Editing an antibody Fv against an archaeal winged helix domain

Target sequence: MSTNQILDEIIKGTEKINSKVCSLNRSLLLALCYYFIDGIQFRELKTALNISDGNLSSNLRVLTKVDYLKEEETIMDKKKIKYFSITKSGKRELKKILNWMELINKLLEEDKNETEL

Starting Fv: VH: QVQLVQSGAEVKETGESLNISCKVSGNSSTFYEISWVRQMPGNGLEWMGRINPISSSINYRPSFQGHVTISADKSTSTAYLQWRSLKASDTAMYYCARFQVNFSREDGEITADNIWGQGTMVTVSS VL: EIVMTQSPLTLPVTPGAPASISCRSSQSVLSWDGLEDLDWYLQKPGQSPQLLIYLADNRNSGVPDRFSGSGSGTDFTLKISRVEAEDVGVYYCMQSLDDVDFGQGTRLEIK

Predicted starting complex, target first:
């Protein structure tokens, strides 16, 4: 694949990504919820991202509203505990983001080969 | 069981530097956030800041930012509190602490893992 | 920064009598996950603080059941149903929603 073909695919790839949910924190939330198949708790996400309660809740609200994450509850010691898992549509969106990054990586490898020659 | 073991008491003069330590011992998988708390003589508890050694994130209470340095060494599971130039007003007891709540879906239980070091007394004479 | 205000600051109590300590926060300490990030500590003379209550009303392991916590939002209370001599010390409320803030402390004394 030529450099111009890779650039064209990168630009087309950005059009397929949901720009309202493509941010570092939201992409990381999708990846964490993908890795933890059984779900991950709000506090675990808050610690992992090292962000405020309000910042995390805002990001989770966006992702649940678009059906990329699912919120579930359980009872522990008479308290409701919230946890989150990735949906099928969330997995598809994460894969679009990862594919876009792979195309960028291919461009960097072509540039490296041209520089070394 | 996890313990926080602090370095020994310090007697210093104004203008000297100081580095005190807090070692996490026990289960190494539990080296998460460590906070530093100051208690001036005859006074209450005052949170200074925290470090997450996994993410390398450091958060300071604004009144302490620039006056102390919080750091950690993940390889030794040790957190540090450092002064470049001590003041007489730095005379205090310094605690490291871990503030953690654990949720066990398997057991259906919530537990607290709030652990304090034994404290390091720092005395600064002019 | 959340200002934590305790009342009273000094609490003289007859042995065996009940005691109540109030903690009021300048902002809600309710996490979006529905849990109150409010703890209570006792610092006995010459000791590190020890946890009594976490998440507003959960008693820590090994803490006698004469200690109980209650409250929500900005208003919290620690109750001791029957004060014993070993309960002497300074009680602190602590919020940990994002940063950490302590109340001024309540010195419990036997009169």
């Amino acid at each position: 694949m030529s450099t111009n073909q890779i650039l064209d695919e990168i630009i087309k790839g950005t059009e397929k990504i949901n720009s309202k949910v493509c941010s570092l924190n939201r992409s990381l939330l999708l990846a964490l919820c993908y890795y933890f198949i059984d779900g991950i708790q709000f506090r675990e996400l808050k610690t992992a991202l090292n962000i405020s309660d309000g910042n995390l809740s805002s990001n989770l609200r966006v992702l649940t509203k678009v059906d990329y994450l699912k919120e579930e509850e359980t009872i522990m010691d008479k308290k409701k505990i919230k946890y989150f898992s990735i949906t099928k549509s969330g997995k598809r969106e994460l894969k679009k983001i990862l594919n876009w990054m792979e195309l960028i990586n291919k461009l960097l490898e072509e540039d490296k080969n041209e520089t070394e020659l | 069981q996890v313990q926080l073991v602090q370095s020994g008491a310090e007697v210093k003069e104004t203008g000297e530097s100081l580095n005190i330590s807090c070692k996490v011992s026990g289960n190494s998988s539990t080296f998460y956030e460590i906070s530093w708390v100051r208690q001036m003589p005859g006074n209450g508890l005052e949170w200074m800041g925290r470090i997450n050694p996994i993410s390398s994130s450091i958060n300071y209470r604004p009144s302490f930012q620039g006056h102390v340095t919080i750091s950690a060494d993940k390889s030794t599971s040790t957190a540090y509190l450092q002064w470049r130039s001590l003041k007489a007003s730095d005379t205090a007891m310094y605690y490291c602490a871990r503030f953690q709540v654990n949720f066990s879906r398997e057991d259906g239980e919530i537990t607290a893992d709030n652990i304090w070091g034994q404290g390091t007394m720092v005395t600064v004479s002019s | 920064e959340i200002v934590m205000t305790q009342s009273p600051l000094t609490l003289p109590v007859t042995p065996g009598a009940p005691a109540s300590i109030s903690c009021r926060s300048s902002q809600s300490v309710l996490s979006w996950d529905g849990l109150e990030d409010l703890d209570w500590y006792l610092q006995k003379p010459g000791q590190s603080p020890q946890l009594l209550i976490y998440l507003a009303d959960n008693r820590n392991s090994g803490v006698p059941d004469r200690f109980s916590g209650s409250g929500s939002g900005t208003d919290f209370t620690l109750k001791i149903s029957r004060v014993e001599a070993e309960d002497v010390g300074v009680y602190y409320c602590m919020q940990s929603l994002d940063d950490v803030d302590f109340g001024q402390g309540t010195r419990l004394e036997i009169k």

The target was an archaeal winged helix DNA-binding domain-containing protein. The site covered a helical face bearing Phe42, Arg43, Lys46 and Asp53, the loop residue Asn50, and a strand-and-loop stretch from Met76 to Phe84. CDR-H3 and CDR-L1 supplied most of the starting contacts.

All structures and outcomes here were computed, and none was checked by experiment. H: and L: mark the antibody's heavy and light chains, numbered sequentially rather than by an antibody scheme, and unprefixed residues belong to the target. Each round edited the best design so far, which I call the template.

Round 1 combined L:L55Y and L:D98W. Following these edits, the Fv was predicted to bind far more weakly. In the template, L:Leu55 in CDR-L2 rested against Lys79, while L:Asp98 in CDR-L3 formed a salt bridge with Lys46, touched Ser52 and hydrogen-bonded to the Asp53 backbone. The variant could not be placed reliably on the target. Tryptophan cannot replace that charge pairing, and either large ring may have caused crowding.

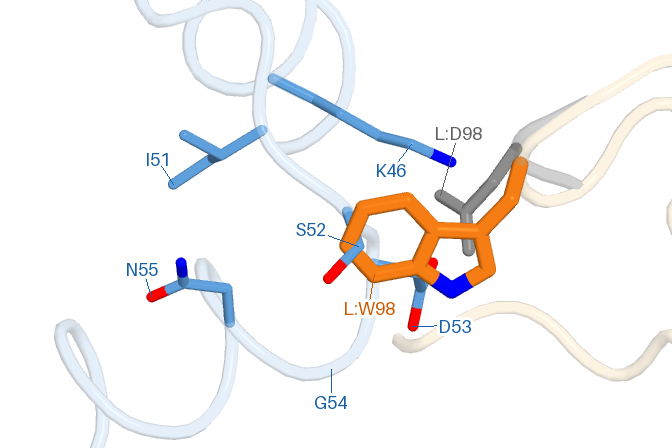
L:D98W near Lys46, Ser52 and Asp53, overlaid on the earlier pose, with the old side chain gray, the new one orange and target residues blue. Dashes in these pictures mark polar contacts in a single prediction; a bond that most other predictions lack is treated as absent in the text.

Round 2 paired H:S57N with L:L35R. My guess from the prediction is that they weakened binding severely. H:Ser57 in CDR-H2 had hydrogen-bonded to Asn50, and L:Leu35 in CDR-L1 had lain against Lys79 and Ile81. No dependable binding mode remained. Arginine would bring positive charge to a greasy contact beside a lysine, a plausible problem, though the asparagine could also have contributed.

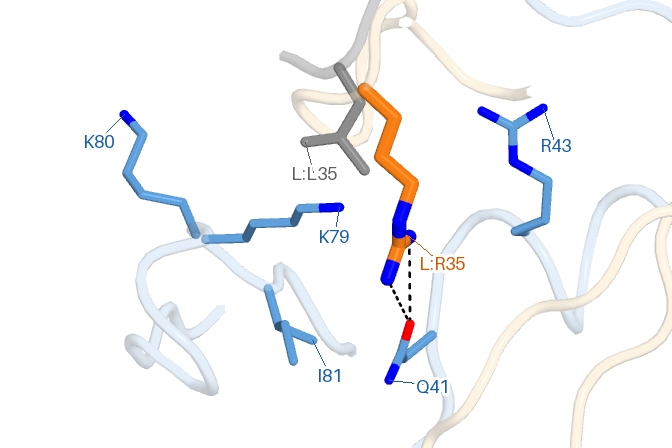
L:L35R with Arg43, Lys79 and Ile81.

Round 3 tried H:E109K. For this variant, modelled binding persisted about unchanged. Both glutamate and lysine at this CDR-H3 position only grazed Met76 and Asp77, which probably explains why reversing the charge mattered so little. The starting design remained the template.

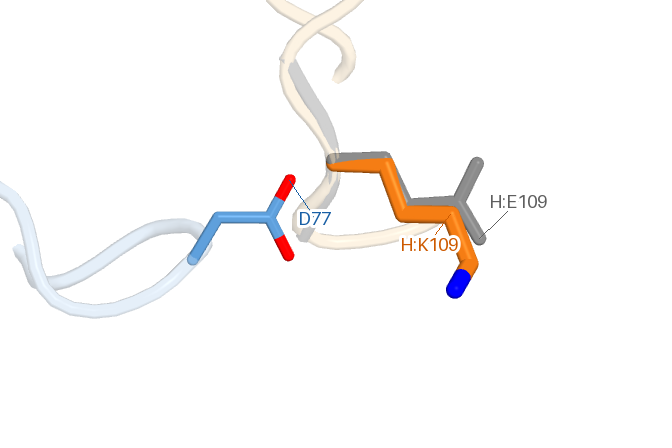
H:E109K beside Asp77.

Round 4 made H:N52S and H:N59E in CDR-H2. Following this pair, predicted binding was much weaker. H:Asn52 had only brushed Thr47, and H:Asn59 had only brushed Asn50, yet the variant had no convincing pose. Such light contacts did not explain so large a loss.

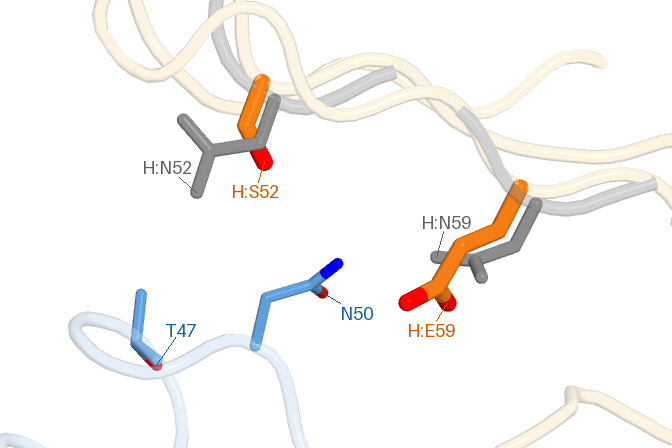
H:N52S and H:N59E near Thr47 and Asn50, overlaid on the earlier pose.

Round 5 combined H:E109N and L:D33H. My guess, going by the model, is that they weakened binding sharply. H:Glu109 had been marginal, but L:Asp33 in CDR-L1 had sat against Phe42 and formed a salt bridge with Arg43. The variant's placement was too uncertain to read new contacts. I suspect the histidine, which lacks the negative charge, since the heavy-chain position had already tolerated lysine.

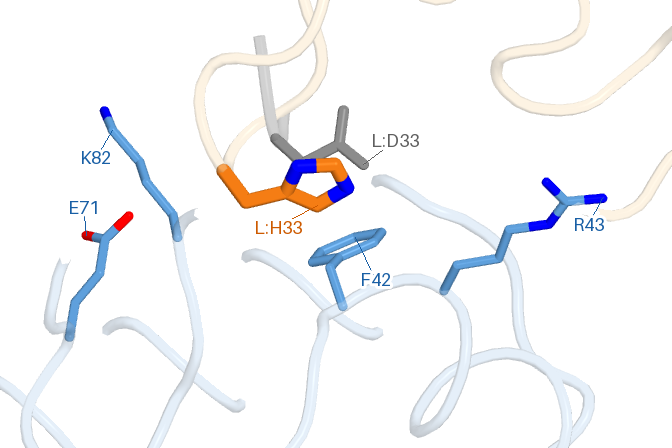
L:D33H with Phe42, Arg43, Glu71 and Lys82.

Round 6 tested L:D37K. For this variant, predicted binding deteriorated drastically. L:Asp37 in CDR-L1 had been the second acidic partner of Arg43, and with lysine there the model found no credible pose. Turning an attraction into a likely repulsion was the simplest explanation, and this time no other edit shared the blame.

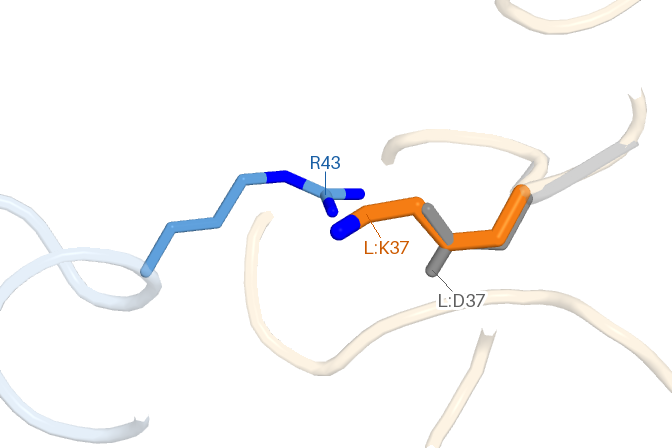
L:D37K beside Arg43, overlaid on the earlier pose.

Round 7 joined H:S57P with H:E109K. Following these edits, the Fv was predicted to bind more strongly. H:Pro57 still rested on Asn50 but gave up the serine's hydrogen bond, and H:Lys109 still only skimmed Met76 and Asp77. The lysine alone had been neutral, which pointed to the proline or to the combination. Proline can stiffen a loop, but the contacts themselves offered no reason for the gain. Both edits entered the template.

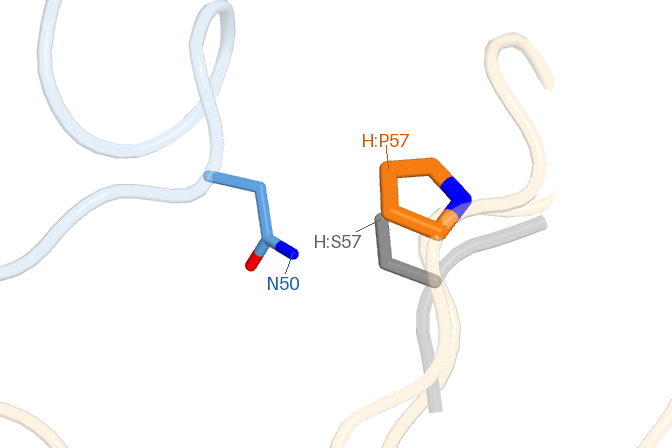
H:S57P beside Asn50.

Round 8 tried L:S31A. My guess from the computed result is that it weakened binding greatly. L:Ser31 in CDR-L1 had hydrogen-bonded to Asp53, and the alanine variant settled into no reliable pose. Alanine is simply serine without its hydroxyl, so this small polar contact appeared to be an important anchor.

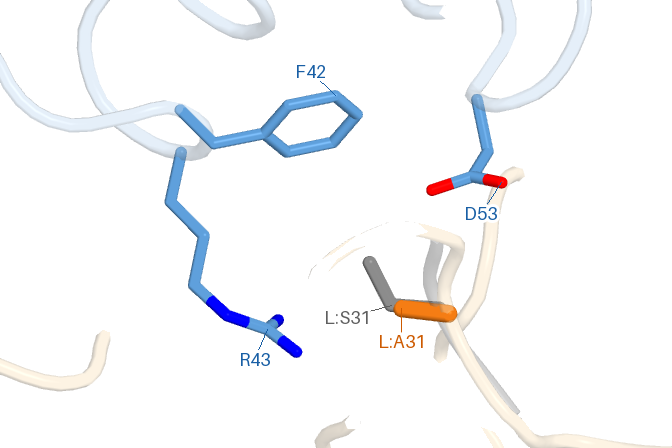
L:S31A with Phe42, Arg43 and Asp53.

Round 9 paired L:D33N with L:D98S. For this variant, modelled binding deteriorated, though less drastically. L:Asn33 lost the aspartate's contacts with Phe42 and Arg43, instead touching Lys82 and forming a backbone-to-backbone hydrogen bond with it. L:Ser98 gave up Ser52 and the Asp53 backbone and hardly reached Lys46.

Elsewhere, L:Ser31 lost its bond to Asp53, H:Phe103 left Arg43, and H:Ile110 traded packing on Asp77 for Ile81. Removing two carboxylates seemed to unsettle the wider interface, though their separate effects were unknown.

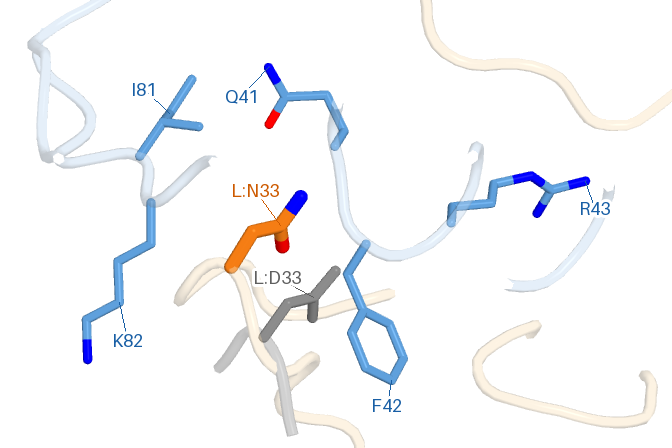
L:D33N with Phe42, Arg43 and Lys82.

Round 10 made L:W32Y. Following this edit, predicted binding was stronger. L:Trp32 in CDR-L1 had packed against Phe42, Ser57 and Phe84, with a backbone hydrogen bond to Asp53. Tyrosine kept all of these except Phe84, hydrogen-bonded to Glu71, and restored a backbone bond to Lys82 seen in the starting design. A smaller ring with a polar tip may have suited this partly aromatic, partly charged surface. The edit was carried forward.

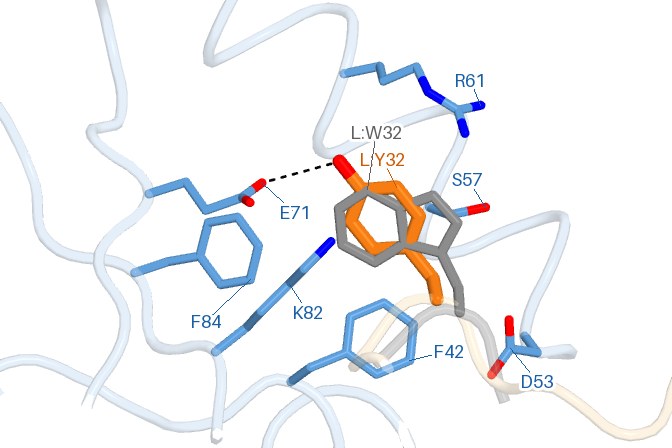
L:W32Y with Phe42, Asp53, Ser57, Glu71, Lys82 and Phe84.

Round 11 combined H:E33L and L:L35F. My guess from the prediction is that they strengthened binding. H:Glu33 in CDR-H1 had made no lasting contact, whereas leucine packed against Thr47 and Asn50. L:Phe35 kept the leucine's partners, Lys79 and Ile81, and its ring plausibly offered more surface to the lysine's hydrocarbon stem and the isoleucine.

H:Phe103 also gained a backbone hydrogen bond to Gln41. Against that, L:Asp37 came near the like-charged Asp53, H:Ile110 stopped packing on Asp77, and L:Asn58 lost its bond to Lys79. Added nonpolar packing may have outweighed these costs, but neither edit was tested alone. Both joined the template.

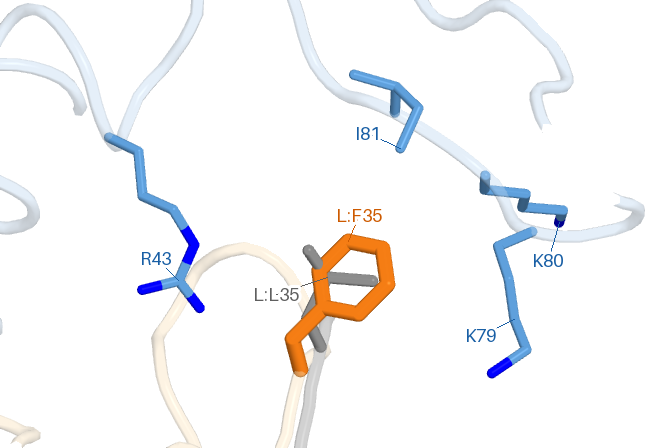
L:L35F with Arg43, Lys79 and Ile81.

Round 12 tested H:E106S in CDR-H3. For this variant, predicted binding stayed about level. Neither side chain held a contact with the target. Hydrogen bonds appeared from H:Asn52 to the Thr47 backbone and from L:Asn58 to Lys79, but brought no clear benefit, and the edit was not kept.

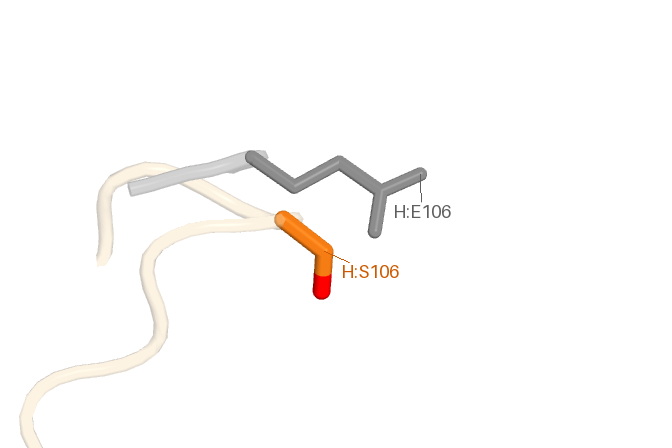
H:E106S, with no target residue close enough to draw.

Round 13 tried the neighbouring H:D107G. Following this edit, the Fv was expected to bind about as strongly as before. Neither aspartate nor glycine engaged the target consistently, so there was apparently little to lose. The template stood.

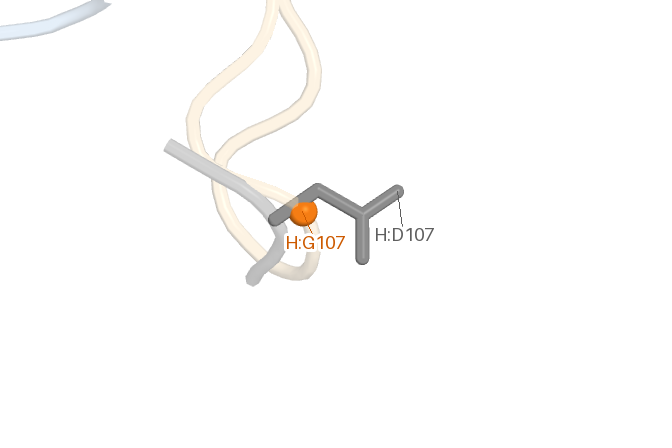
H:D107G, with no target residue near enough to show.

Round 14 made the reversion H:P57S. My guess from the model is that it left binding essentially unchanged. Proline by now made only glancing contact with Asn50, while serine packed against it and formed both side-chain and backbone hydrogen bonds. Those extra bonds gave no net gain, and proline had no clear advantage in this background either, which cautioned against crediting it alone for round 7. The template kept H:Pro57.

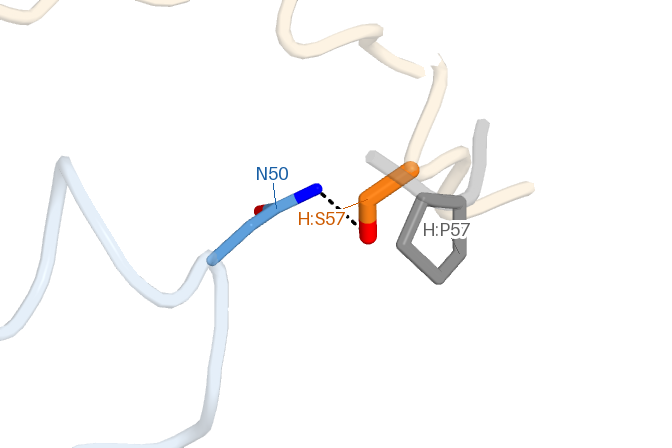
H:P57S beside Asn50.

Round 15 paired H:S56R with L:D33P. For this variant, predicted binding fell steeply. H:Ser56 in CDR-H2 had no stable contact, whereas L:Asp33 had packed against Phe42 and Arg43 and salt-bridged the latter. No trustworthy pose emerged. Proline removed that charge and may have distorted CDR-L1. Every replacement of L:Asp33 had now accompanied a loss, although always alongside another edit.

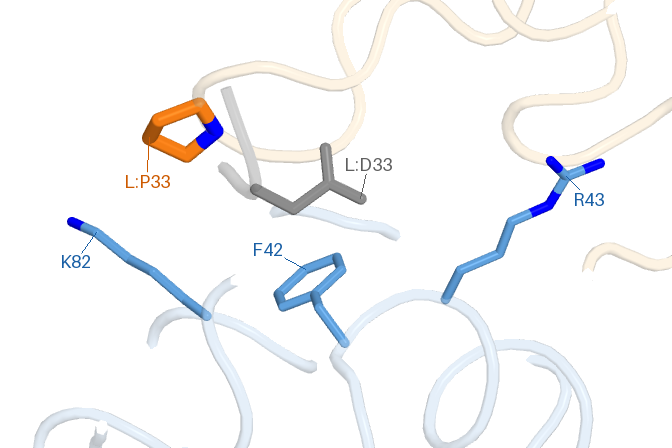
L:D33P with Phe42, Arg43 and Lys82.

The best design was the round 11 template, carrying H:E33L, H:S57P, H:E109K, L:W32Y and L:L35F. It was predicted to bind far better than the start, with a confidently modelled interface.

Final Fv: VH: QVQLVQSGAEVKETGESLNISCKVSGNSSTFYLISWVRQMPGNGLEWMGRINPISSPINYRPSFQGHVTISADKSTSTAYLQWRSLKASDTAMYYCARFQVNFSREDGKITADNIWGQGTMVTVSS VL: EIVMTQSPLTLPVTPGAPASISCRSSQSVLSYDGFEDLDWYLQKPGQSPQLLIYLADNRNSGVPDRFSGSGSGTDFTLKISRVEAEDVGVYYCMQSLDDVDFGQGTRLEIK

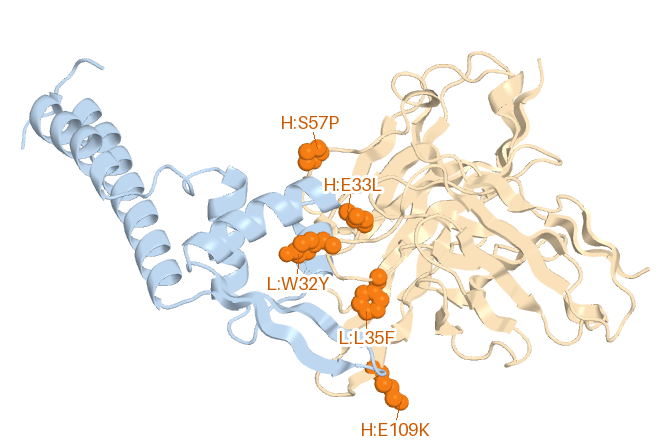
The final complex, with the target pale blue, the binder pale orange and side chains that differ from the start as orange spheres.

What the predictions favored most clearly was a well-matched CDR-L1: a hydroxyl at L:31 for Asp53, aspartates at L:33 and L:37 for Arg43, and tyrosine over tryptophan at L:32 against Phe42 and Ser57. The tyrosine's Glu71 bond was absent from the final model, so I would not rely on it. They also favored phenylalanine at L:35 against Lys79 and Ile81 together with leucine at H:33 against Thr47 and Asn50, and retaining L:Asp98 near Ser52 and Asp53.

Several unedited residues carried the rest of the modelled interface. H:Phe103 and H:Ile110 covered Met76 and Ile81, H:Arg105 reached the Asp38 backbone, H:Phe31 lay on Phe36, Thr47 and Ala48, L:Asp57 paired with Lys79, and L:Leu97 contacted Lys46 and Asp53. H:57 accepted serine or proline, and H:106, H:107 and H:109 tolerated the single edits tried. The predictions argued against positive charge facing Arg43 and against losing the L:Ser31 hydroxyl. Less certainly, since these came in pairs, they disfavored arginine at L:35, bulky rings at L:55 and L:98, and replacing the asparagines at H:52 and H:59.